# Helices against a loop-built surface: lecture notes on one designed binder

## The target and the starting binder

The target is a DUF4488 domain-containing protein from Bacteroidota, possibly just one domain of it. The binder is a 78-residue miniprotein, and the notes follow it through a series of substitutions, each made on the running best. Every structure and every effect on binding described here is computed by a model, not measured in a laboratory.

Target sequence: MKNFIFISLLTLLTLSSQGQIQNNSALPKPIEGQFENPIYKLFPTENYWTFIKLDTRNGKMSQVHFTISEEGYEGELILNSDSLVLTSEEVNGRFTLYPTKNMYNFILLDQINGRTYQVQWNSEKEKRFVSRIY

Starting binder sequence: DRELLREADRLLQEIFKAMDKIFDKLWDAGDDDDDADDLAKKQQQLRDLYRSLMAAIQRGLSAEELAEFRRRFAEILQ

This is the structural model for those sequences.
């Protein structure tokens, strides 16, 4: 029992000392990596307390807000509730997001057909949208 | 300490609320507003301040640094 604990601890130290052998193949290694192609992904925004949650199968999105202060907002707001593909066309990892230099805008990419969409997040519903870029 | 972090969190929210107000003005004014360039410059200054404050929090923000961030915020809003 104790030998397993020491071996596990030593493995962590060895990986750290070798300068990220496991860690730096181009992408961060997912500690929770049971899902090579996860259904959902979180993308940070320029707002420290706001992430975009993407359903990678279909392009549905929500804004996930959190706070560490009593005065802050916490909740999940719909950004896109409509699937951008037919259910039969859903593939894990089909959609992904790229930030832009406009802090309120992302580009959503359909990685199968190459379609792109402007995604605007905002606390006010009327200023949230997803729009195909032709 | 915790009180310093709470004050830093308030300042972050104040800066972002100021950026939201500028975004709303740019959204409501449309493309032909003569003030749009000045508003965009001010928003960029606030964005830079916001990022600097976040980085300082991660390094271990001091009370002196927080007071300086508040001064810079007020200067941008003038």
């Amino acid at each position: 029992m104790k030998n397993f604990i020491f071996i596990s601890l030593l493995t962590l130290l060895t990986l750290s000392s070798q300068g990220q052998i496991q860690n730096n193949s181009a992408l961060p290694k997912p500690i929770e990596g049971q899902f090579e192609n996860p259904i959902y992904k979180l993308f940070p925004t320029e707002n420290y307390w706001t992430f975009i949650k993407l359903d990678t199968r279909n392009g549905k999105m929500s804004q996930v807000h959190f706070t560490i202060s009593e005065e802050g907002y916490e909740g999940e707001l719909i950004l896109n509730s409509d699937s951008l593909v037919l259910t039969s066309e859903e593939v894990n990892g089909r959609f992904t997001l790229y930030p832009t230099k406009n802090m309120y805008n992302f580009i959503l990419l359909d990685q199968i057909n190459g379609r792109t969409y402007q995604v605007q997040w905002n606390s006010e519903k009327e200023k949230r949208f997803v729009s195909r870029i032709y | 300490d915790r009180e310093l972090l709470r004050e830093a969190d308030r300042l972050l929210q104040e800066i972002f609320k100021a950026m939201d107000k500028i975004f709303d003005k740019l959204w409501d004014a449309g493309d032909d507003d003569d003030d749009a360039d000045d508003l965009a410059k001010k928003q960029q200054q606030l964005r830079d301040l916001y990022r600097s404050l976040m980085a300082a929090i991660q390094r271990g923000l001091s009370a002196e640094e927080l007071a300086e961030f508040r001064r810079r915020f007020a200067e941008i809003l003038q």

Two binder helices matter in what follows. Helix 1 lies near the start of the chain, and helix 2 follows a linker rich in aspartate. The model does not place the starting binder on the target with confidence, so its contacts cannot be listed. Each mutant below is a chance to guess before reading on: what does the old side chain do, and can the new one do it too?

## Opening positions on both helices

The first mutant carries F16V, in helix 1. It exchanges a large aromatic side chain for a small aliphatic one. Neither version is placed confidently, so what F16 touches is still unknown. The F16V variant is thought to leave this binder less able to bind the target, and the starting design stays the running best. Valine's smaller size may matter, but there are no reliable contacts to support that.

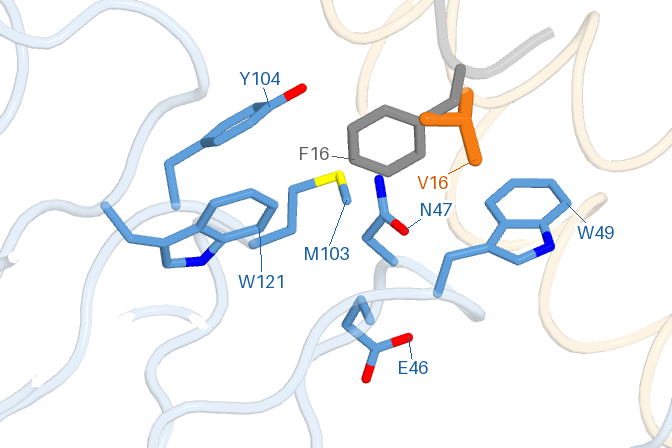
Close-up of F16V, with target residues E46, N47, W49, M103, Y104 and W121 drawn; the old side chain is gray, the new one orange and the target blue. Throughout, dashed lines are the polar contacts of just the one model drawn; the text counts only contacts that most of the models share.

The next mutant carries M54A, in helix 2, which trims a long, flexible side chain to a single methyl group. Again, the contacts of the old residue are not known. For this binder, M54A is predicted to help binding, and it becomes part of the running best. The binder now has a confident pose, in which A54 sits against the target's Y48. A small side chain may let the helix fit well beside that tyrosine.

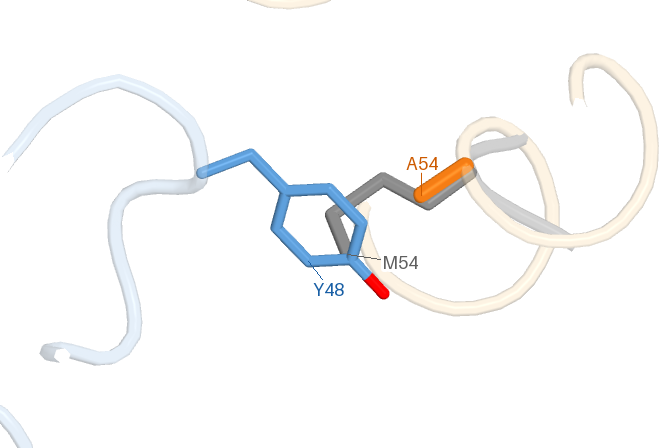
Close-up of M54A, the old binder laid onto the new pose, with target residue Y48 drawn.

Now Y50L, also in helix 2. In the running best, the binder's Y50 packs against the target's N47 and Y48, and its side chain hydrogen-bonds to the backbone of Y48. Versus the running best, the Y50L variant is probably the weaker binder, and it is set aside. L50 has no confidently modelled contacts. Leucine is greasy but cannot form a side-chain hydrogen bond, which is a likely part of the loss.

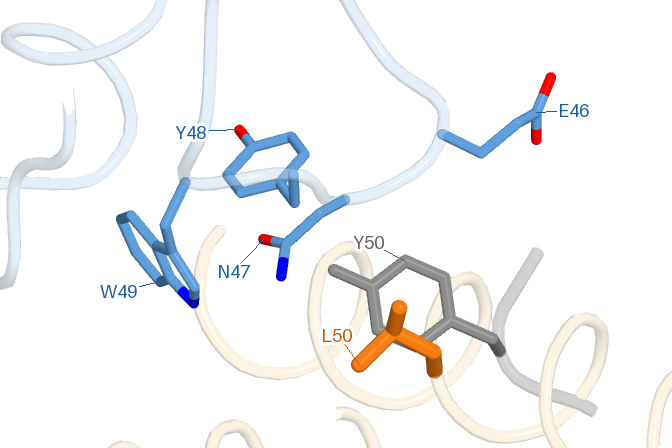
Close-up of Y50L, with target residues E46, N47, Y48 and W49 drawn.

## The middle of helix 1

With a confident pose in hand, F16 can be read properly. It lies against five target residues: E46, N47, M103, Y104 and W121. The next mutant combines F16L with Q43M, where Q43, in helix 2, has no steady contact with the target. The predicted change in binding is a large decrease, so both substitutions are dropped. Neither new residue is placed confidently. Leucine offers less surface than phenylalanine and no aromatic ring, which may contribute, but the pair does not show which substitution does the harm.

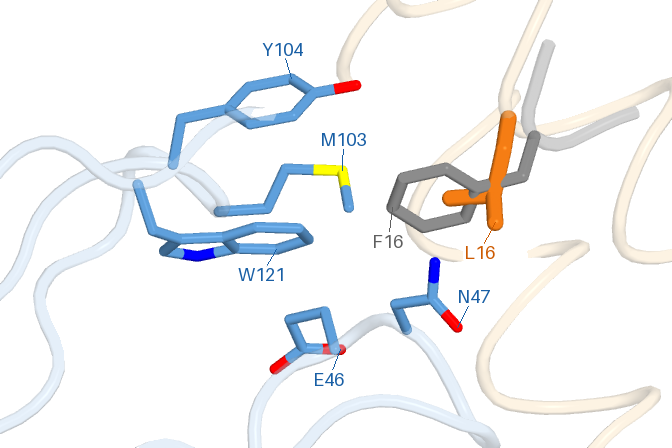
Close-up of F16L, with target residues E46, N47, M103, Y104 and W121 drawn.

Another pair follows: F16Y with D20F. One helical turn beyond F16, the binder's D20 hydrogen-bonds to the target's Y104 and packs against it. The double mutant is thought to leave this binder less able to bind the target, and the running best is unchanged. The confident pose is lost. Replacing D20 removes a polar, charged partner for Y104, while tyrosine brings a hydroxyl group to a position where phenylalanine has none. Either could be at fault, and the test cannot separate them.

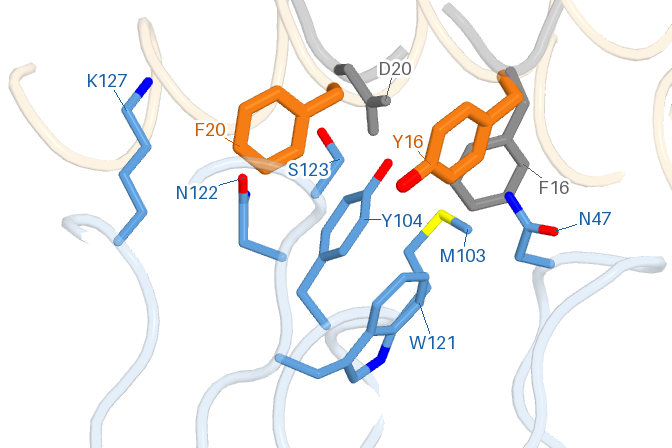
Close-up of F16Y and D20F, with target residues N47, M103, Y104, W121, N122, S123 and K127 drawn.

## Helix 1 beside W49

Nearer the start of helix 1, the binder's D9 hydrogen-bonds to the target's W49 and S69 and also packs on W49. The next mutant carries D9F, trading a charged side chain for an aromatic one. For this binder, D9F is predicted to help binding, and it joins M54A in the running best. F9 packs against the target's Y48, W49 and I68, a largely hydrophobic and aromatic set that plausibly suits phenylalanine better than aspartate. The pose also shifts: the binder's Q13 now packs on W49 and its M19 on E46, while Y50 no longer packs on Y48, so the gain may not come from F9's contacts alone.

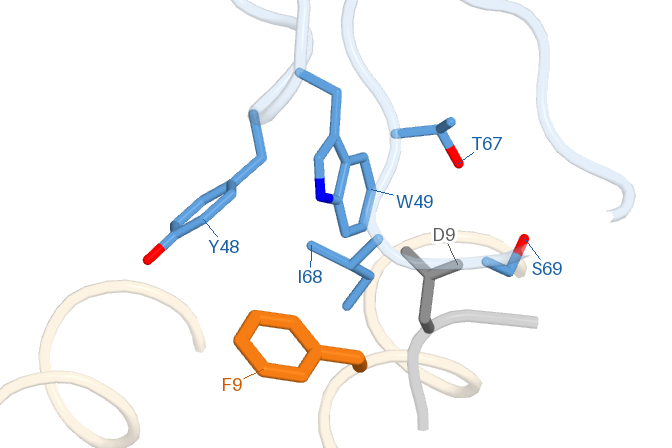
Close-up of D9F, with target residues Y48, W49, T67, I68 and S69 drawn.

The next mutant returns to position 16 with F16T. The binder's F16 still packs against the target's E46, N47, M103, Y104 and W121. Versus the running best, the F16T variant is probably a much weaker binder, and F16 stays. T16 has no confident contacts. Threonine is small and partly polar, so it likely cannot replace the broad contact made by an aromatic ring.

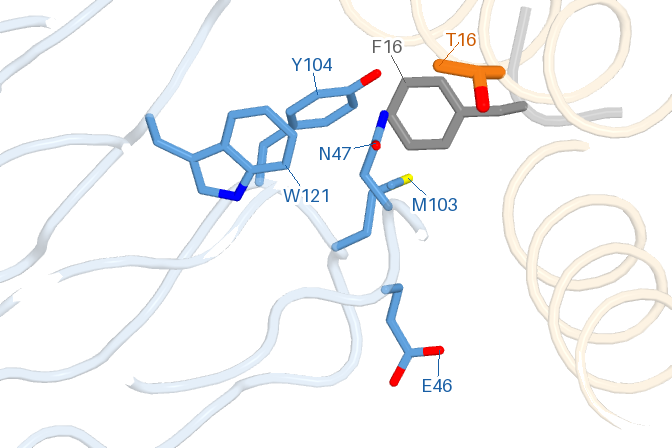
Close-up of F16T, with target residues E46, N47, M103, Y104 and W121 drawn.

L12I is a subtler exchange on the same helix. The binder's L12 packs on the target's Y48 and W49, and isoleucine has the same number of atoms, arranged differently. The predicted change in binding is a large decrease, and L12 is retained. The confident pose disappears. Since both residues are hydrophobic and equal in size, the side chain's branching, rather than its greasiness, is the likelier issue.

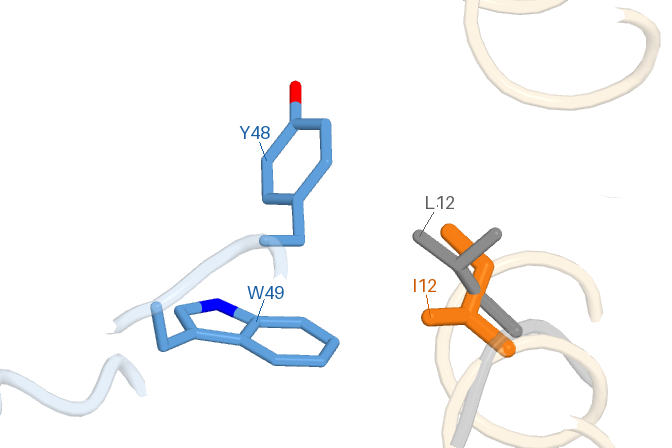
Close-up of L12I, the variant laid onto the earlier design's pose, with target residues Y48 and W49 drawn.

## Charged contacts and the Y48 backbone

The binder's R51, in helix 2, forms a salt bridge with the target's E46. The next mutant carries R51K, which keeps the positive charge but changes the group that bears it. The R51K variant is thought to leave this binder less able to bind the target, so arginine stays. K51 makes only slight contact with E46, and the binder's M19 loses its packing there. A positive charge alone does not seem enough in this background.

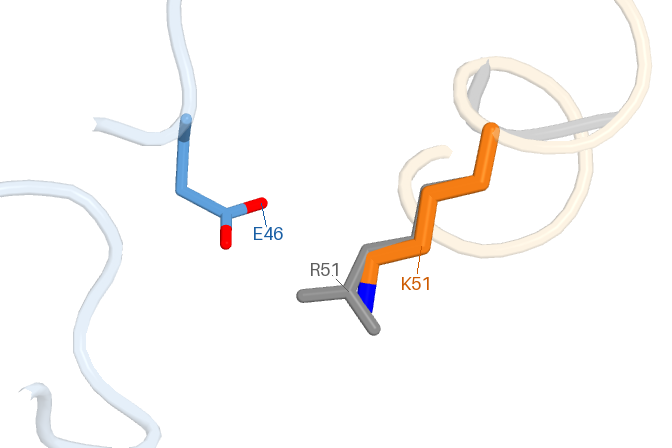
Close-up of R51K, the old binder laid onto the new pose, with target residue E46 drawn.

Next come D24F and Q43S together. At the far end of helix 1, the binder's D24 forms a salt bridge with the target's K127, and Q43 only grazes M103. For this binder, the pair is predicted to hinder binding severely, and neither substitution is carried forward. Phenylalanine cannot form a salt bridge with lysine, which probably matters, though Q43S is not tested apart from it.

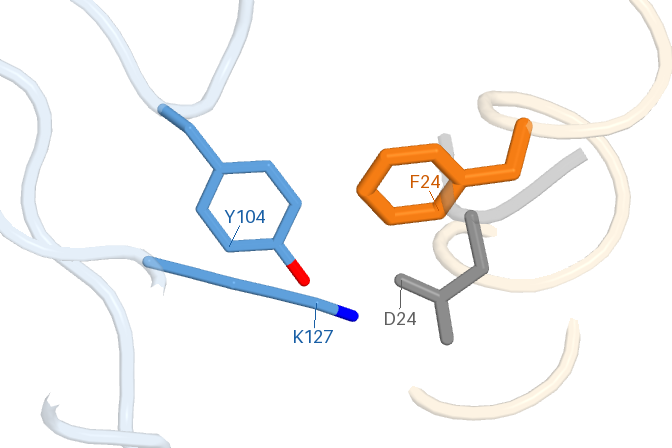
Close-up of D24F, with target residues Y104 and K127 drawn.

Y50V tests helix 2 again. In this running best, the binder's Y50 keeps its side-chain hydrogen bond to the backbone of the target's Y48. Versus the running best, the Y50V variant is probably a much weaker binder, and Y50 remains. V50 has no confident contacts. Like leucine, valine has no side-chain group to form that hydrogen bond.

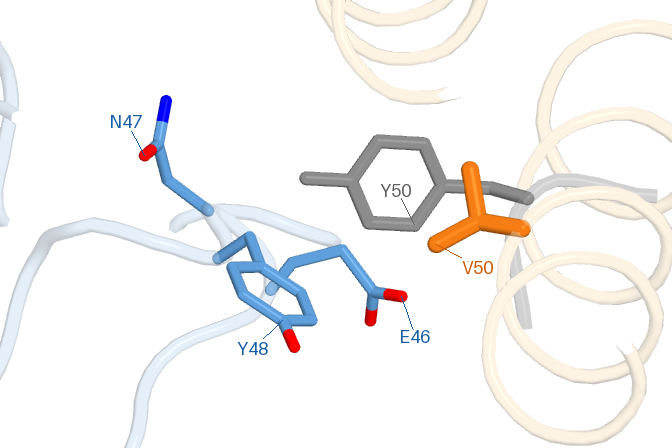
Close-up of Y50V, the variant laid onto the earlier design's pose, with target residues E46, N47 and Y48 drawn.

## The surface from E46 to W121

The next mutant carries F16W, exchanging one aromatic side chain for a larger one. The starting point is the familiar packing of the binder's F16 against the target's E46, N47, M103, Y104 and W121. The predicted change in binding is a large increase, and F16W joins M54A and D9F in the running best. W16 packs on the same five residues, while M19 loses its contact with E46. The list of partners does not explain the gain; tryptophan's larger aromatic surface is a reasonable guess.

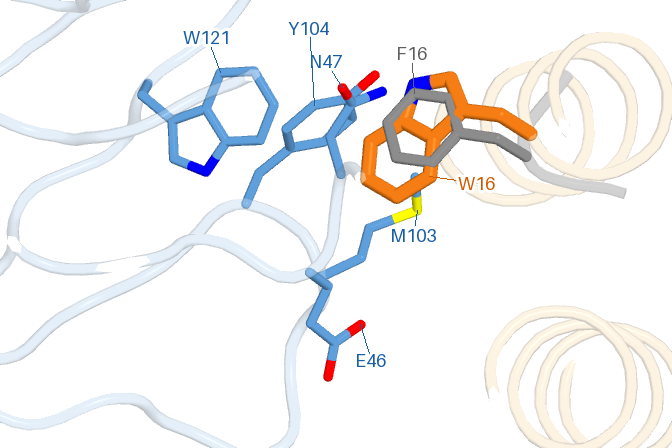
Close-up of F16W, with target residues E46, N47, M103, Y104 and W121 drawn.

R51K is now tried again in this new background, where the binder's R51 still has its salt bridge with the target's E46. The R51K variant is thought to leave this binder about as able to bind the target, so the running best keeps arginine. K51 again makes only slight contact with E46. The contacts do not explain why the same exchange costs less here than before W16 was present.

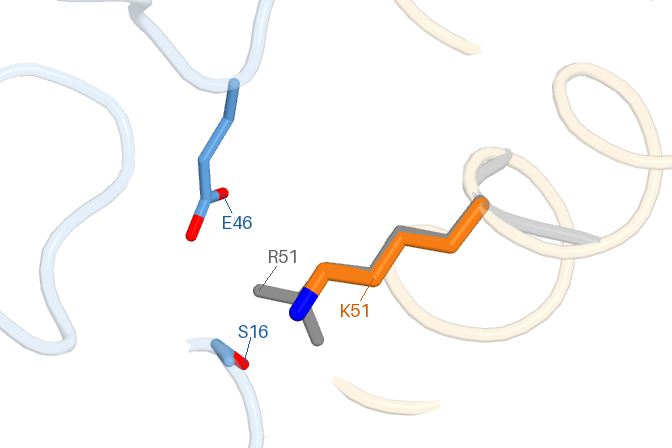
Close-up of R51K, the old binder laid onto the new pose, with target residues S16 and E46 drawn.

## Helix 2 along the E46–Y48 loop

The next mutant pairs Y50H with R51I. The binder's Y50 hydrogen-bonds to the backbone of the target's Y48, and R51 pairs with E46. For this binder, the double substitution is predicted to hinder binding, and it is not kept. H50 only lightly touches E46, N47 and Y48, and I51 has no steady contact, although the binder's R47 gains packing on E46. Isoleucine cannot replace arginine's charge, but the separate costs of the two changes remain unknown.

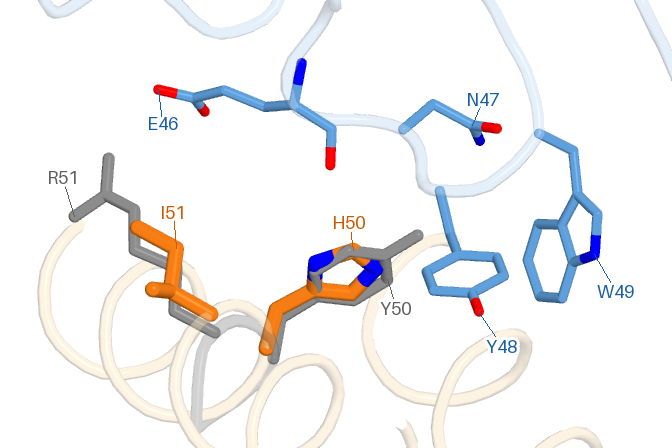
Close-up of Y50H and R51I, with target residues E46, N47, Y48 and W49 drawn.

Y50T comes with Q58Y, where the binder's Q58 makes only a slight contact with the target's Y48. Versus the running best, this double mutant is probably a much weaker binder, and both original residues stay. T50 merely brushes E46, Y58 finds no steady partner, and the pose shifts, with D20 losing its packing on Y104. Threonine is much smaller than tyrosine, which may be why the Y48 hydrogen bond is not kept, but the effect belongs to the pair.

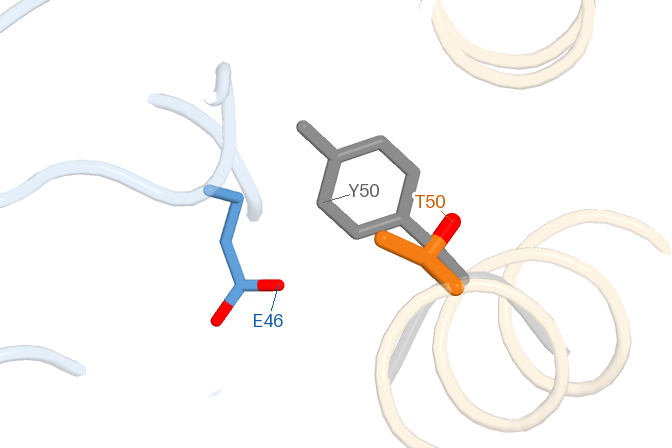
Close-up of Y50T, the old binder laid onto the new pose, with target residue E46 drawn.

Y50L also gets a second test, now with W16 in place. Y50 is still hydrogen-bonded to the Y48 backbone. The predicted change in binding is a decrease, and tyrosine stays. L50 makes only slight contact with the target's E46, and D20 again loses its packing on Y104. The missing hydrogen bond remains the simplest explanation.

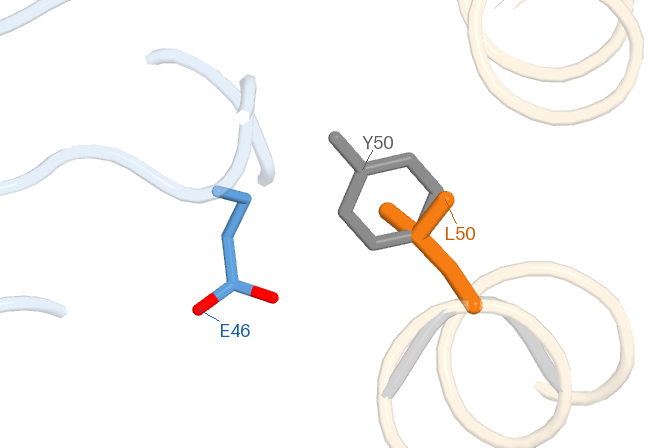
Close-up of Y50L, the old binder laid onto the new pose, with target residue E46 drawn.

## Positions 13 and 41

The next mutant joins Q13D, in helix 1, with K41A, in helix 2. The binder's Q13 packs on the target's W49, while K41 has no steady contact. The double mutant is thought to leave this binder better able to bind the target, and both substitutions enter the running best. D13 hydrogen-bonds to W49, and A41 still touches nothing steadily. Meanwhile, L12 loses its packing on W49 and R47 its packing on K101. The new hydrogen bond may help, but the pair does not isolate its effect.

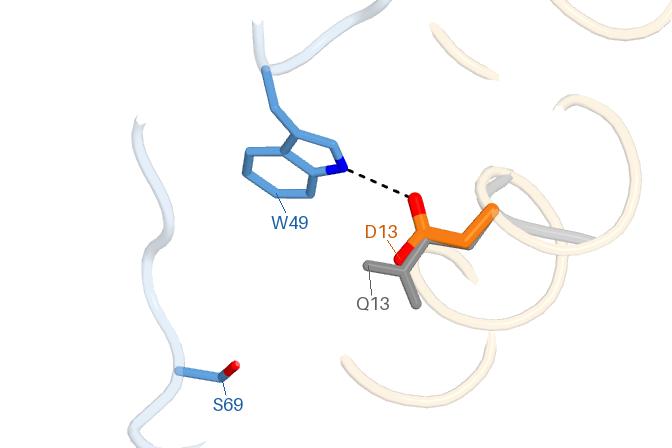
Close-up of Q13D, with target residues W49 and S69 drawn.

This last mutant is the overall best. It carries D9F, Q13D, F16W, K41A and M54A, and its predicted binding is far better than that of the starting design.

Final binder sequence: DRELLREAFRLLDEIWKAMDKIFDKLWDAGDDDDDADDLAAKQQQLRDLYRSLAAAIQRGLSAEELAEFRRRFAEILQ

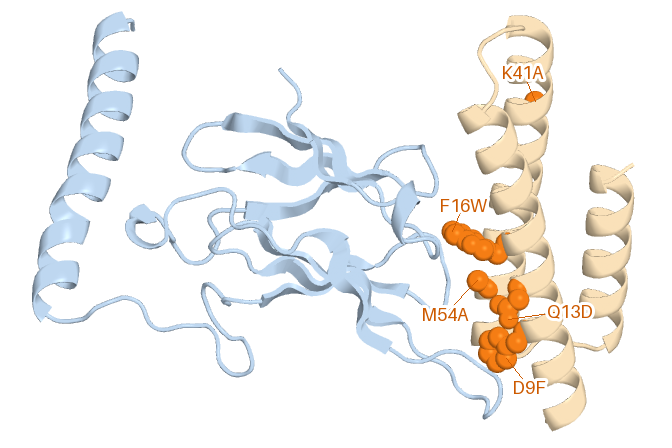
The whole final complex, with the target in pale blue, the binder in pale orange and the side chains that differ from the start shown as orange spheres.

## What this target wants from a binder

The predictions favor a large aromatic side chain at binder position 16, facing the target's E46, N47, M103, Y104 and W121. Tryptophan does best there; valine and threonine do worse, as do leucine and tyrosine, though those two are tested only alongside other changes. Position 9 favors phenylalanine over aspartate beside Y48, W49 and I68, and position 12 favors leucine over isoleucine.

On helix 2, position 50 favors a tyrosine that can hydrogen-bond to the Y48 backbone. Leucine and valine fall short, as do the pairs containing histidine or threonine. Position 54 favors a small alanine beside Y48. Arginine at 51 suits E46, but its advantage over lysine fades once W16 is present.

Polar contacts count around this aromatic core. The final model keeps D20 on Y104, D24 paired with K127, and R47 reaching E46 and the K101 backbone. Replacing D20 or D24 with phenylalanine accompanies a predicted loss, but never as a single change, and R47 is never tested. Aspartate at 13 looks promising beside W49, with K41A sharing any credit. Overall, the predictions advise against shrinking the aromatic at 16, giving up tyrosine at 50, or putting greasy side chains where an acid meets Y104 or K127.